Redesigning a nanobody against soluble cytochrome b562

The surface this nanobody covered was a largely helical face of soluble cytochrome b562, where charged and hydrophobic side chains lay close together. Every structure and every change in binding that we will look at came from computation, not from the bench.

Here is the target: MKRLSSALLPLLAVLLTAPATARDLSEDMDMIAANYSAVLHADNPDTLKQALADMHAAAKDAREATPPKLRGQAPDSPQMQDYRRGIDTLLGQIEQAQTRVDHGDVQGAKQIAGHFKQTRDENHAKFR

And here is the starting nanobody: QVQLQESGGGLVQAGGSLRLSCAASGSTLKRYVTGWYRQAPGKEREFVAAITRRGGTKYADSVKGRFTISRDNAKNTVYLQMNSLKPEDTAVYYCAVFSWDDGDYDYWGQGTQVTVSS

In silico complex, binder last:
């Protein structure tokens, strides 16, 4: 009884803690866009930190989403891997900007953020 | 490209209300996140409210419960209903649209002045 219940509990806990549900990618992309605008127009370090954090969170959620064009693909398909690679590039740049503002370098963070649009343009199909 | 025209600003006494409009031309607002920002003299531009393409909304803490963003797709217009106005709400209010997916990243209006007298 205990050992059977214990085995079932881990499986149920995995199912209950499996957060890899499809997110609304359109909302994630909208939040990325709004927070990018906030990043470009913030001069206050605390405002910049918050906008970068919100942008990062939206991009992380988008990373776990399935683009409409890729519905039905295996999670590890080459197309899904390309999609996640494009978002990972953006996440890396956001993290670099976060590091700069954490060390008080607001202008350095904004210079890095100036490249986020180019990353989108280079990876456009992957983000849609 | 999209062009934005704000209207509805003016002088109002504390506790009063205003409705700002942001009319778009050149493209449809349903393709964009639309937001309102404000800038008081000598201060940085700050976020006020945004509406997503699917109608989700976000508000700055300082305006939550007092301001409401909405969109009328048929009129290609986004609104900011501002109630219980305070002198601290005095600023130039800007409408902006954002698209991560298309062309230039953001487009901004010229702004409309809101002045709240005590």
């Amino acid at each position: 009884m205990k050992r059977l219940s214990s085995a079932l509990l881990p499986l149920l806990a995995v199912l209950l803690t499996a957060p890899a549900t499809a997110r609304d990618l359109s909302e994630d992309m909208d939040m990325i866009a709004a927070n990018y605008s906030a990043v470009l127009h913030a001069d206050n370090p605390d405002t910049l930190k918050q906008a970068l954090a919100d942008m990062h969170a939206a991009a992380k959620d988008a990373r776990e989403a399935t683009p409409p064009k890729l519905r039905g693909q295996a999670p590890d398909s080459p197309q899904m891997q390309d999609y996640r690679r494009g978002i990972d590039t953006l996440l890396g740049q956001i993290e670099q900007a976060q590091t700069r503002v954490d060390h008080g370098d607001v202008q350095g963070a904004k210079q890095i953020a100036g490249h986020f649009k180019q990353t989108r343009d280079e990876n456009h199909a992957k983000f849609r | 490209q999209v062009q934005l025209q704000e209207s509805g600003g003016g002088l109002v006494q504390a506790g009063g209300s205003l409705r700002l409009s942001c009319a778009a031309s050149g493209s449809t607002l349903k393709r964009y996140v639309t937001g309102w920002y404000r800038q008081a003299p000598g201060k940085e531009r700050e976020f006020v409210a945004a509406i997503t393409r699917r109608g989700g909304t976000k508000y700055a803490d300082s305006v939550k419960g007092r301001f409401t963003i909405s969109r009328d797709n048929a009129k290609n217009t986004v609104y900011l209903q501002m109630n219980s106005l305070k002198p601290e709400d005095t600023a130039v209010y800007y409408c902006a649209v954002f698209s991560w997916d298309d062309g230039d990243y953001d487009y901004w209006g010229q702004g409309t002045q809101v002045t709240v007298s005590s």

Residues are numbered sequentially along each chain, without an antibody numbering scheme. Each mutation was made in the nanobody and compared with the best design so far, which I will call the template.

1. We begin in CDR3, where p.Ser99Arg likely made the nanobody a much tighter binder than the starting design. The serine had hydrogen-bonded through its backbone to target Arg120, whereas the arginine only grazed that residue and target Ala33. Elsewhere, the binder's Thr52 gained packing against target Met31, while its Tyr105 lost some packing. These contacts did not explain so large a gain. This design became the template.

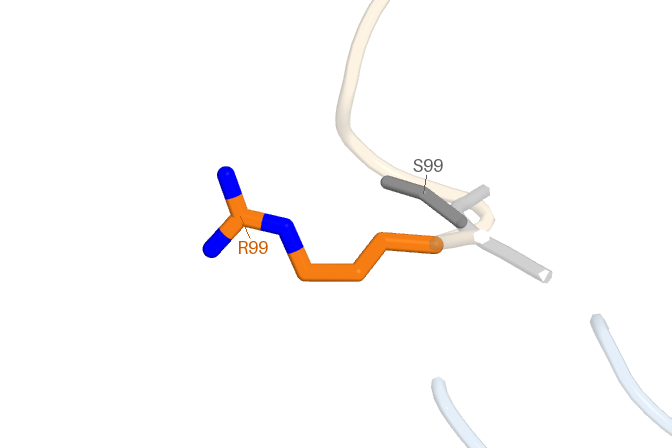
A close-up of p.Ser99Arg, with the old side chain gray and the new one orange; target residues, blue in these close-ups, are too distant to appear here. Here and below, any dashes link polar atoms that lie close in one sampled model; the text follows the consensus of the predictions, so the two can differ.

2. In mutant p.Arg54Met, predicted target binding was essentially preserved. This CDR2 arginine had only brushed target Ser26 and Glu27, and the methionine packed against Glu27. The positive charge appeared dispensable here, but removing it brought no advantage, so the template stayed.

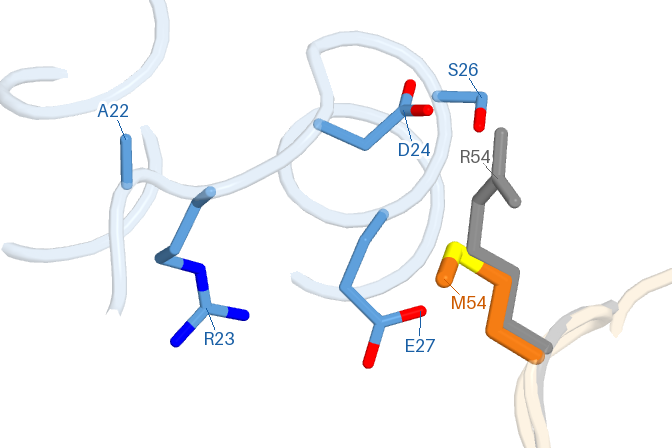
The p.Arg54Met site with target Asp24, Ser26 and Glu27.

3. Modeling suggested that, upon p.Asp102Thr, the binder gained affinity for the target. The aspartate, in CDR3, had made only glancing contact with target His124; the threonine formed a hydrogen bond to it through the backbone. Since the side chain did not make that bond, a neutral, branched residue may have helped by settling the loop against the helix. The mutation was carried forward.

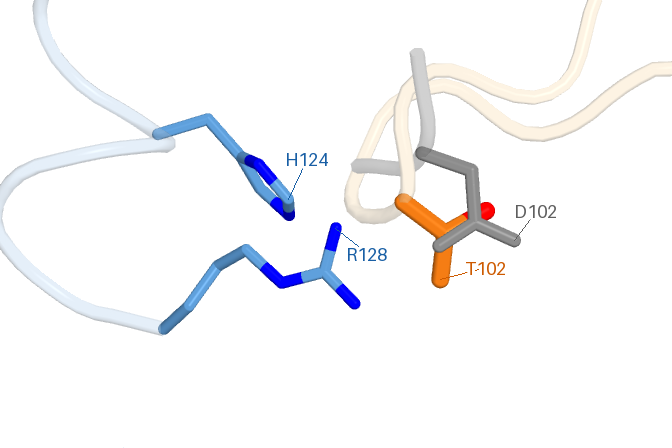
The p.Asp102Thr site with target His124 and Arg128.

4. Predicted binding strength for the p.Val33His variant seemed far lower than for the template. The valine, in CDR1, had packed against target Asp30. With histidine, the complex could not be placed with any confidence, so we have no new contacts to interpret. Perhaps the larger, polar ring did not fit so close to the helix. Valine was kept.

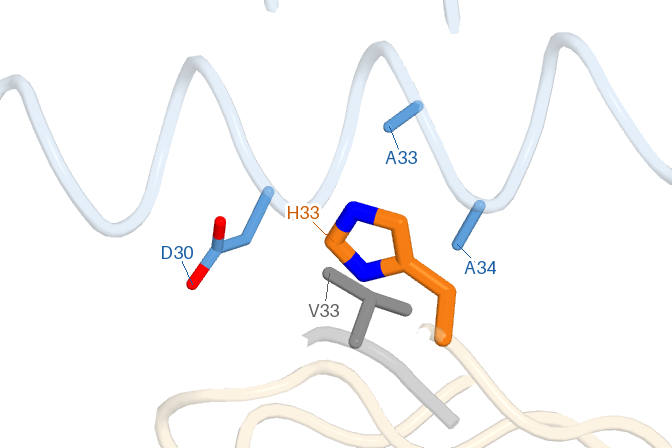
The p.Val33His site with target Asp30, Ala33 and Ala34.

5. With p.Arg53Ser, the binder was expected to bind less tightly. This CDR2 arginine had packed against target Asp30, formed a salt bridge with it and hydrogen-bonded to the backbone of target Ser26. Serine still hydrogen-bonded to Asp30 but gave up those other interactions. A short, neutral side chain was apparently a poor substitute for a long, positive one beside this acid, and the template stood.

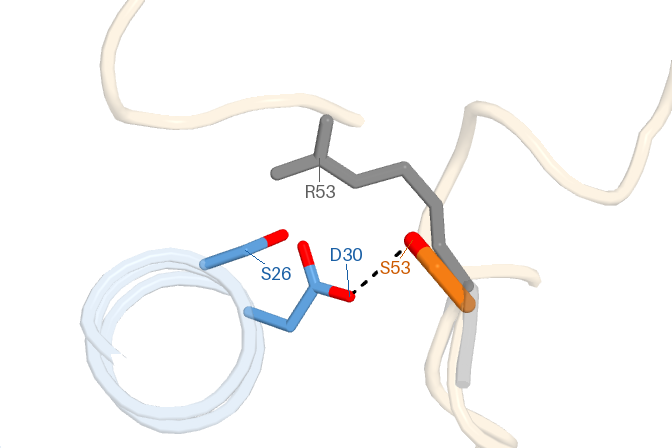
The p.Arg53Ser site with target Ser26 and Asp30.

6. The p.Ala50Tyr variant was set against the template, and its predicted binding was superior. The alanine, in CDR2, had scarcely reached target Ala34. Tyrosine packed against that residue and hydrogen-bonded to target Asn35, so it plausibly filled a gap while supplying a polar partner. Framework contacts also changed: the binder's Tyr37 gained a hydrogen bond to the backbone of target Ala38, while some bonds to target His41 disappeared. Tyr50 joined Arg99 and Thr102 in the template.

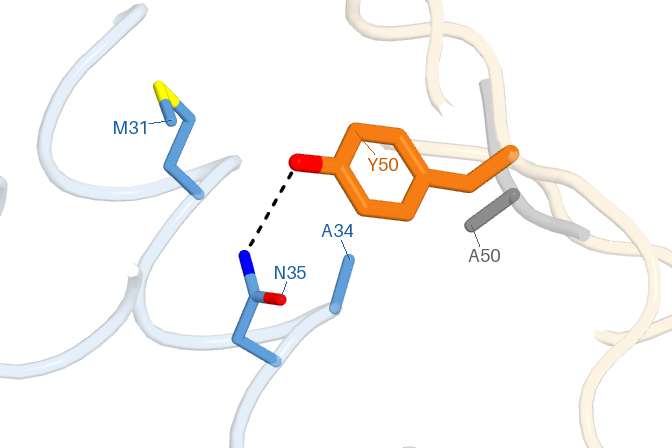
The p.Ala50Tyr site with target Met31, Ala34 and Asn35.

7. Back in CDR3, p.Trp100Tyr likely made the nanobody a much looser binder than the template. The tryptophan had nestled among target Met29, Ile32, Ala33, Tyr36, Met55, Leu90, Phe116 and Arg120, with a backbone hydrogen bond to the last. Tyrosine retained only the packing on Met29. Being aromatic was evidently not enough: this mostly hydrophobic pocket seemed to need the broad indole ring. Tryptophan stayed.

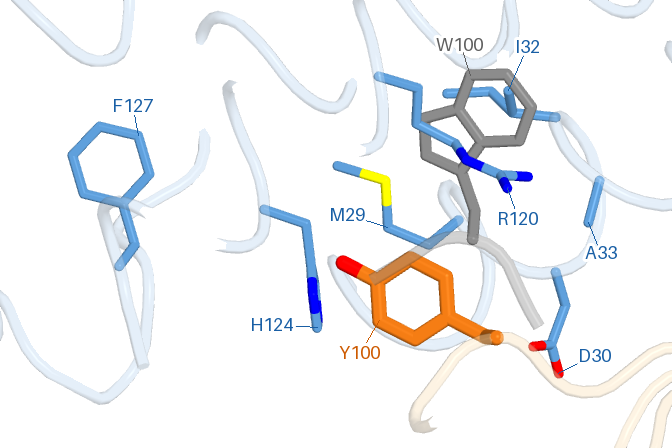
The p.Trp100Tyr site with target Met29, Ile32, Ala33, Arg120 and nearby residues.

8. In mutant p.Lys58Ile, predicted target binding was sharply diminished. The CDR2 lysine had formed a salt bridge with target Asp54 and a hydrogen bond with target Asn35. Isoleucine held no stable contact, and the binder's Tyr37 also lost interactions. A shorter hydrocarbon side chain can serve neither polar partner, which probably accounted for the loss. The mutation was dropped.

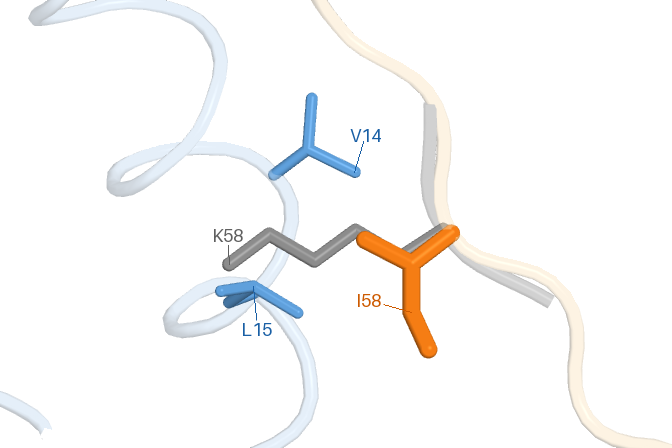
The p.Lys58Ile site, with the old binder laid onto the new pose, beside target Val14 and Leu15.

9. Modeling suggested that, upon p.Phe98Tyr, the binder lost a great deal of affinity. The CDR3 phenylalanine had packed against target Ala33 and Ser37. Tyrosine gained a hydrogen bond to Ser37 but left Ala33, and contacts from CDR2 to target Ser26 were lost too. Accommodating the hydroxyl may have displaced the ring, so a new hydrogen bond need not mean a better fit. Phenylalanine remained.

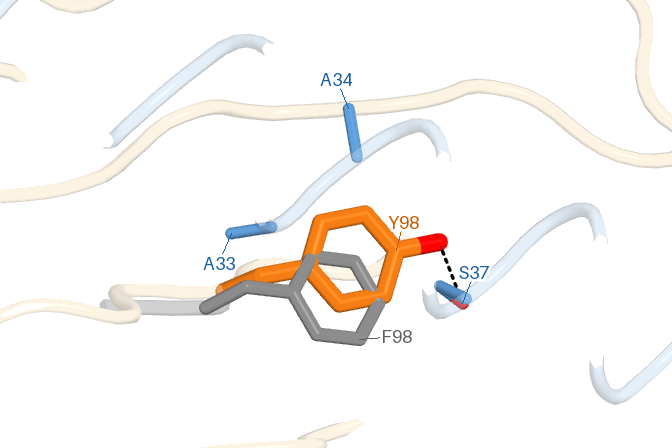
The p.Phe98Tyr site with target Ala33, Ala34 and Ser37.

10. Predicted binding strength for the p.Gly56Glu variant seemed lower than for the template. The glycine, in CDR2, had lain just within reach of target Glu27. Glutamate put a negative charge beside that acid, and the binder's Thr52 lost its hydrogen bond and packing there. Repulsion was the likely cause, and glycine was retained.

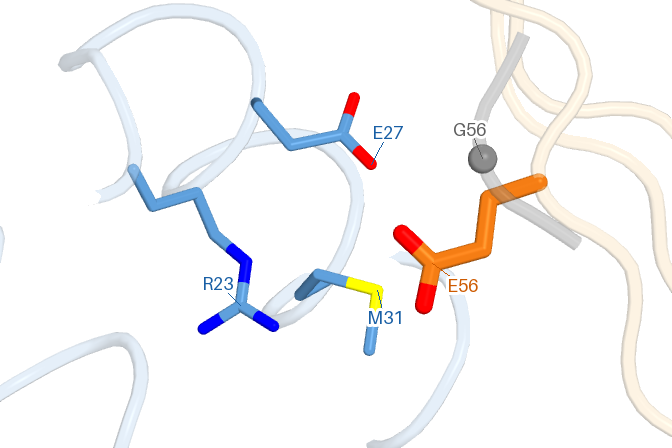
The p.Gly56Glu site with target Arg23, Glu27 and Met31.

11. With p.Arg99Asn, the binder was expected to bind far less tightly. In this template, the arginine made a backbone hydrogen bond to target Arg120. Asparagine made no lasting contact, and the whole nanobody shifted. Arginine had now outperformed both serine and asparagine, perhaps by supporting the shape of CDR3, though the contacts left the reason open. It stayed in the template.

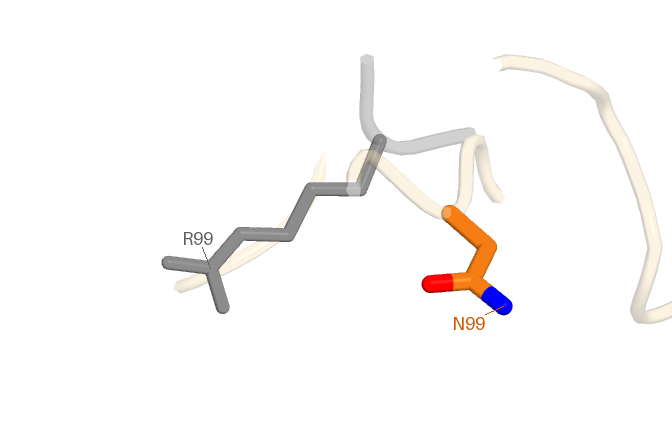
The p.Arg99Asn site, with the old binder laid onto the new pose and no target residue near enough to draw.

12. The p.Asp101Trp variant was set against the template, and its predicted binding was markedly inferior. The CDR3 aspartate had packed against target Met29 and made a backbone hydrogen bond to target His124. Tryptophan packed against both but lost the hydrogen bond. Its bulk may have pushed the loop out of position, outweighing the added packing. The template was unchanged.

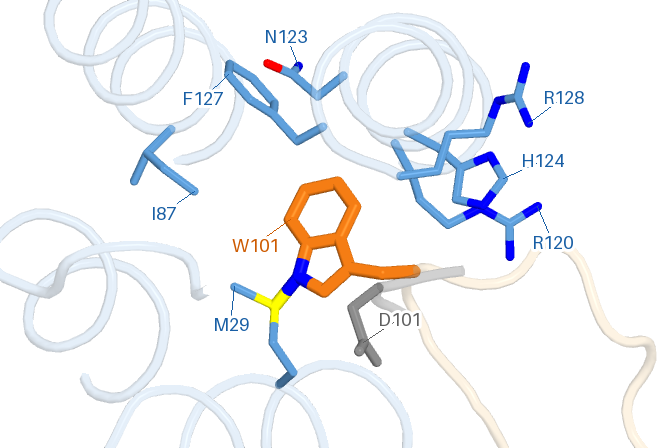
The p.Asp101Trp site with target Met29, Arg120, His124 and nearby residues.

13. In CDR2, p.Arg54Lys likely left the binder neither tighter nor looser than the template. Here the arginine formed a salt bridge with target Asp24, hydrogen-bonded to Ser26 and packed against Glu27. Lysine kept the salt bridge and packed against Asp24 instead. Together with the earlier methionine, this suggested a tolerant position. Arginine was kept.

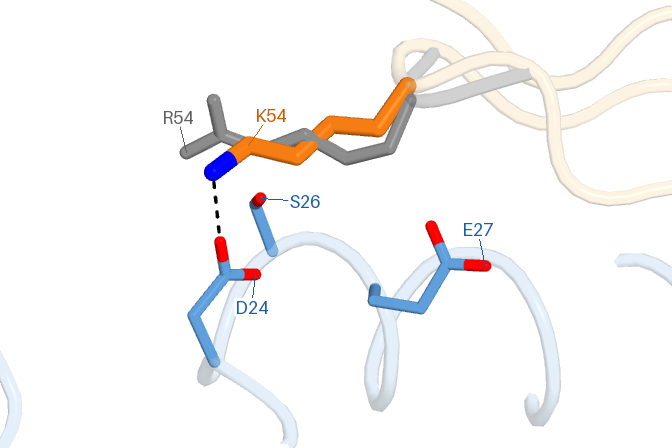
The p.Arg54Lys site with target Asp24, Ser26 and Glu27.

14. In mutant p.Tyr105Asp, predicted target binding was diminished. The CDR3 tyrosine had packed against target Ala33, Tyr36 and Lys117 and hydrogen-bonded to the backbone at Ala33 and Ser37. Aspartate made only faint contact with Lys117, despite their opposite charges. It was probably too short to replace the ring and hydroxyl, and it was not adopted.

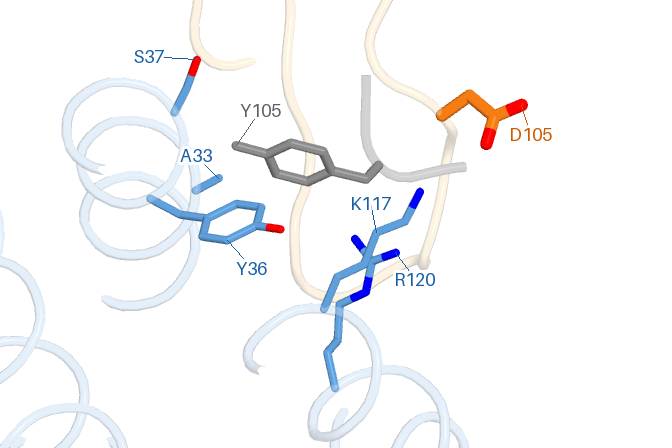
The p.Tyr105Asp site with target Ala33, Tyr36, Ser37, Lys117 and Arg120.

15. Modeling suggested that, upon p.Tyr50Leu, the binder lost much of its affinity. Leucine, in CDR2, packed against target Met31, abandoning the tyrosine's packing on Ala34 and hydrogen bond to Asn35. The binder's Tyr37 also lost contacts with target Ser37. With alanine and leucine both trailing tyrosine, this spot seemed to reward a flat ring with a polar tip more than hydrophobic bulk alone. Tyrosine stayed.

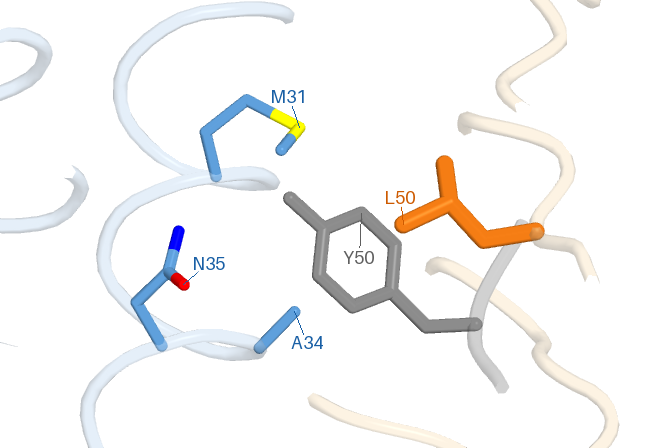
The p.Tyr50Leu site with target Met31, Ala34 and Asn35.

The best design overall was therefore p.Ala50Tyr/p.Ser99Arg/p.Asp102Thr. It had a confidently modeled interface and was predicted to bind far better than the starting nanobody.

Here is its sequence: QVQLQESGGGLVQAGGSLRLSCAASGSTLKRYVTGWYRQAPGKEREFVAYITRRGGTKYADSVKGRFTISRDNAKNTVYLQMNSLKPEDTAVYYCAVFRWDTGDYDYWGQGTQVTVSS

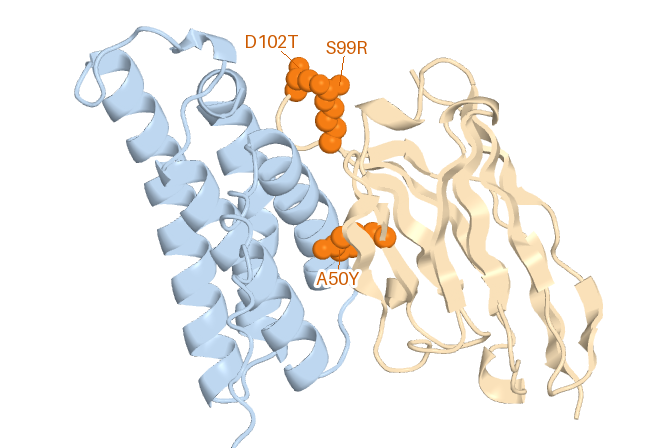
The whole final complex, with the target pale blue, the binder pale orange and the side chains that differ from the start as orange spheres.

So what did this target want from a binder? In CDR3, the predictions favored Trp100 in the hydrophobic pocket, with Phe98 and Tyr105 against the helix around target Ala33. They favored Arg99, for reasons that remained unclear, and compact residues, Asp101 and Thr102, where the loop's backbone met target His124.

In CDR2, they favored Tyr50 over target Ala34 and Asn35, and long, positive side chains, Arg53 and Lys58, facing target Asp30 and Asp54 respectively. Binder position 54 was forgiving. The changes to avoid, by these predictions, were a negative charge at binder position 56, bulky rings at 33 or 101, a hydroxyl on the ring at 98, and smaller replacements for the aromatics at 50, 100 and 105.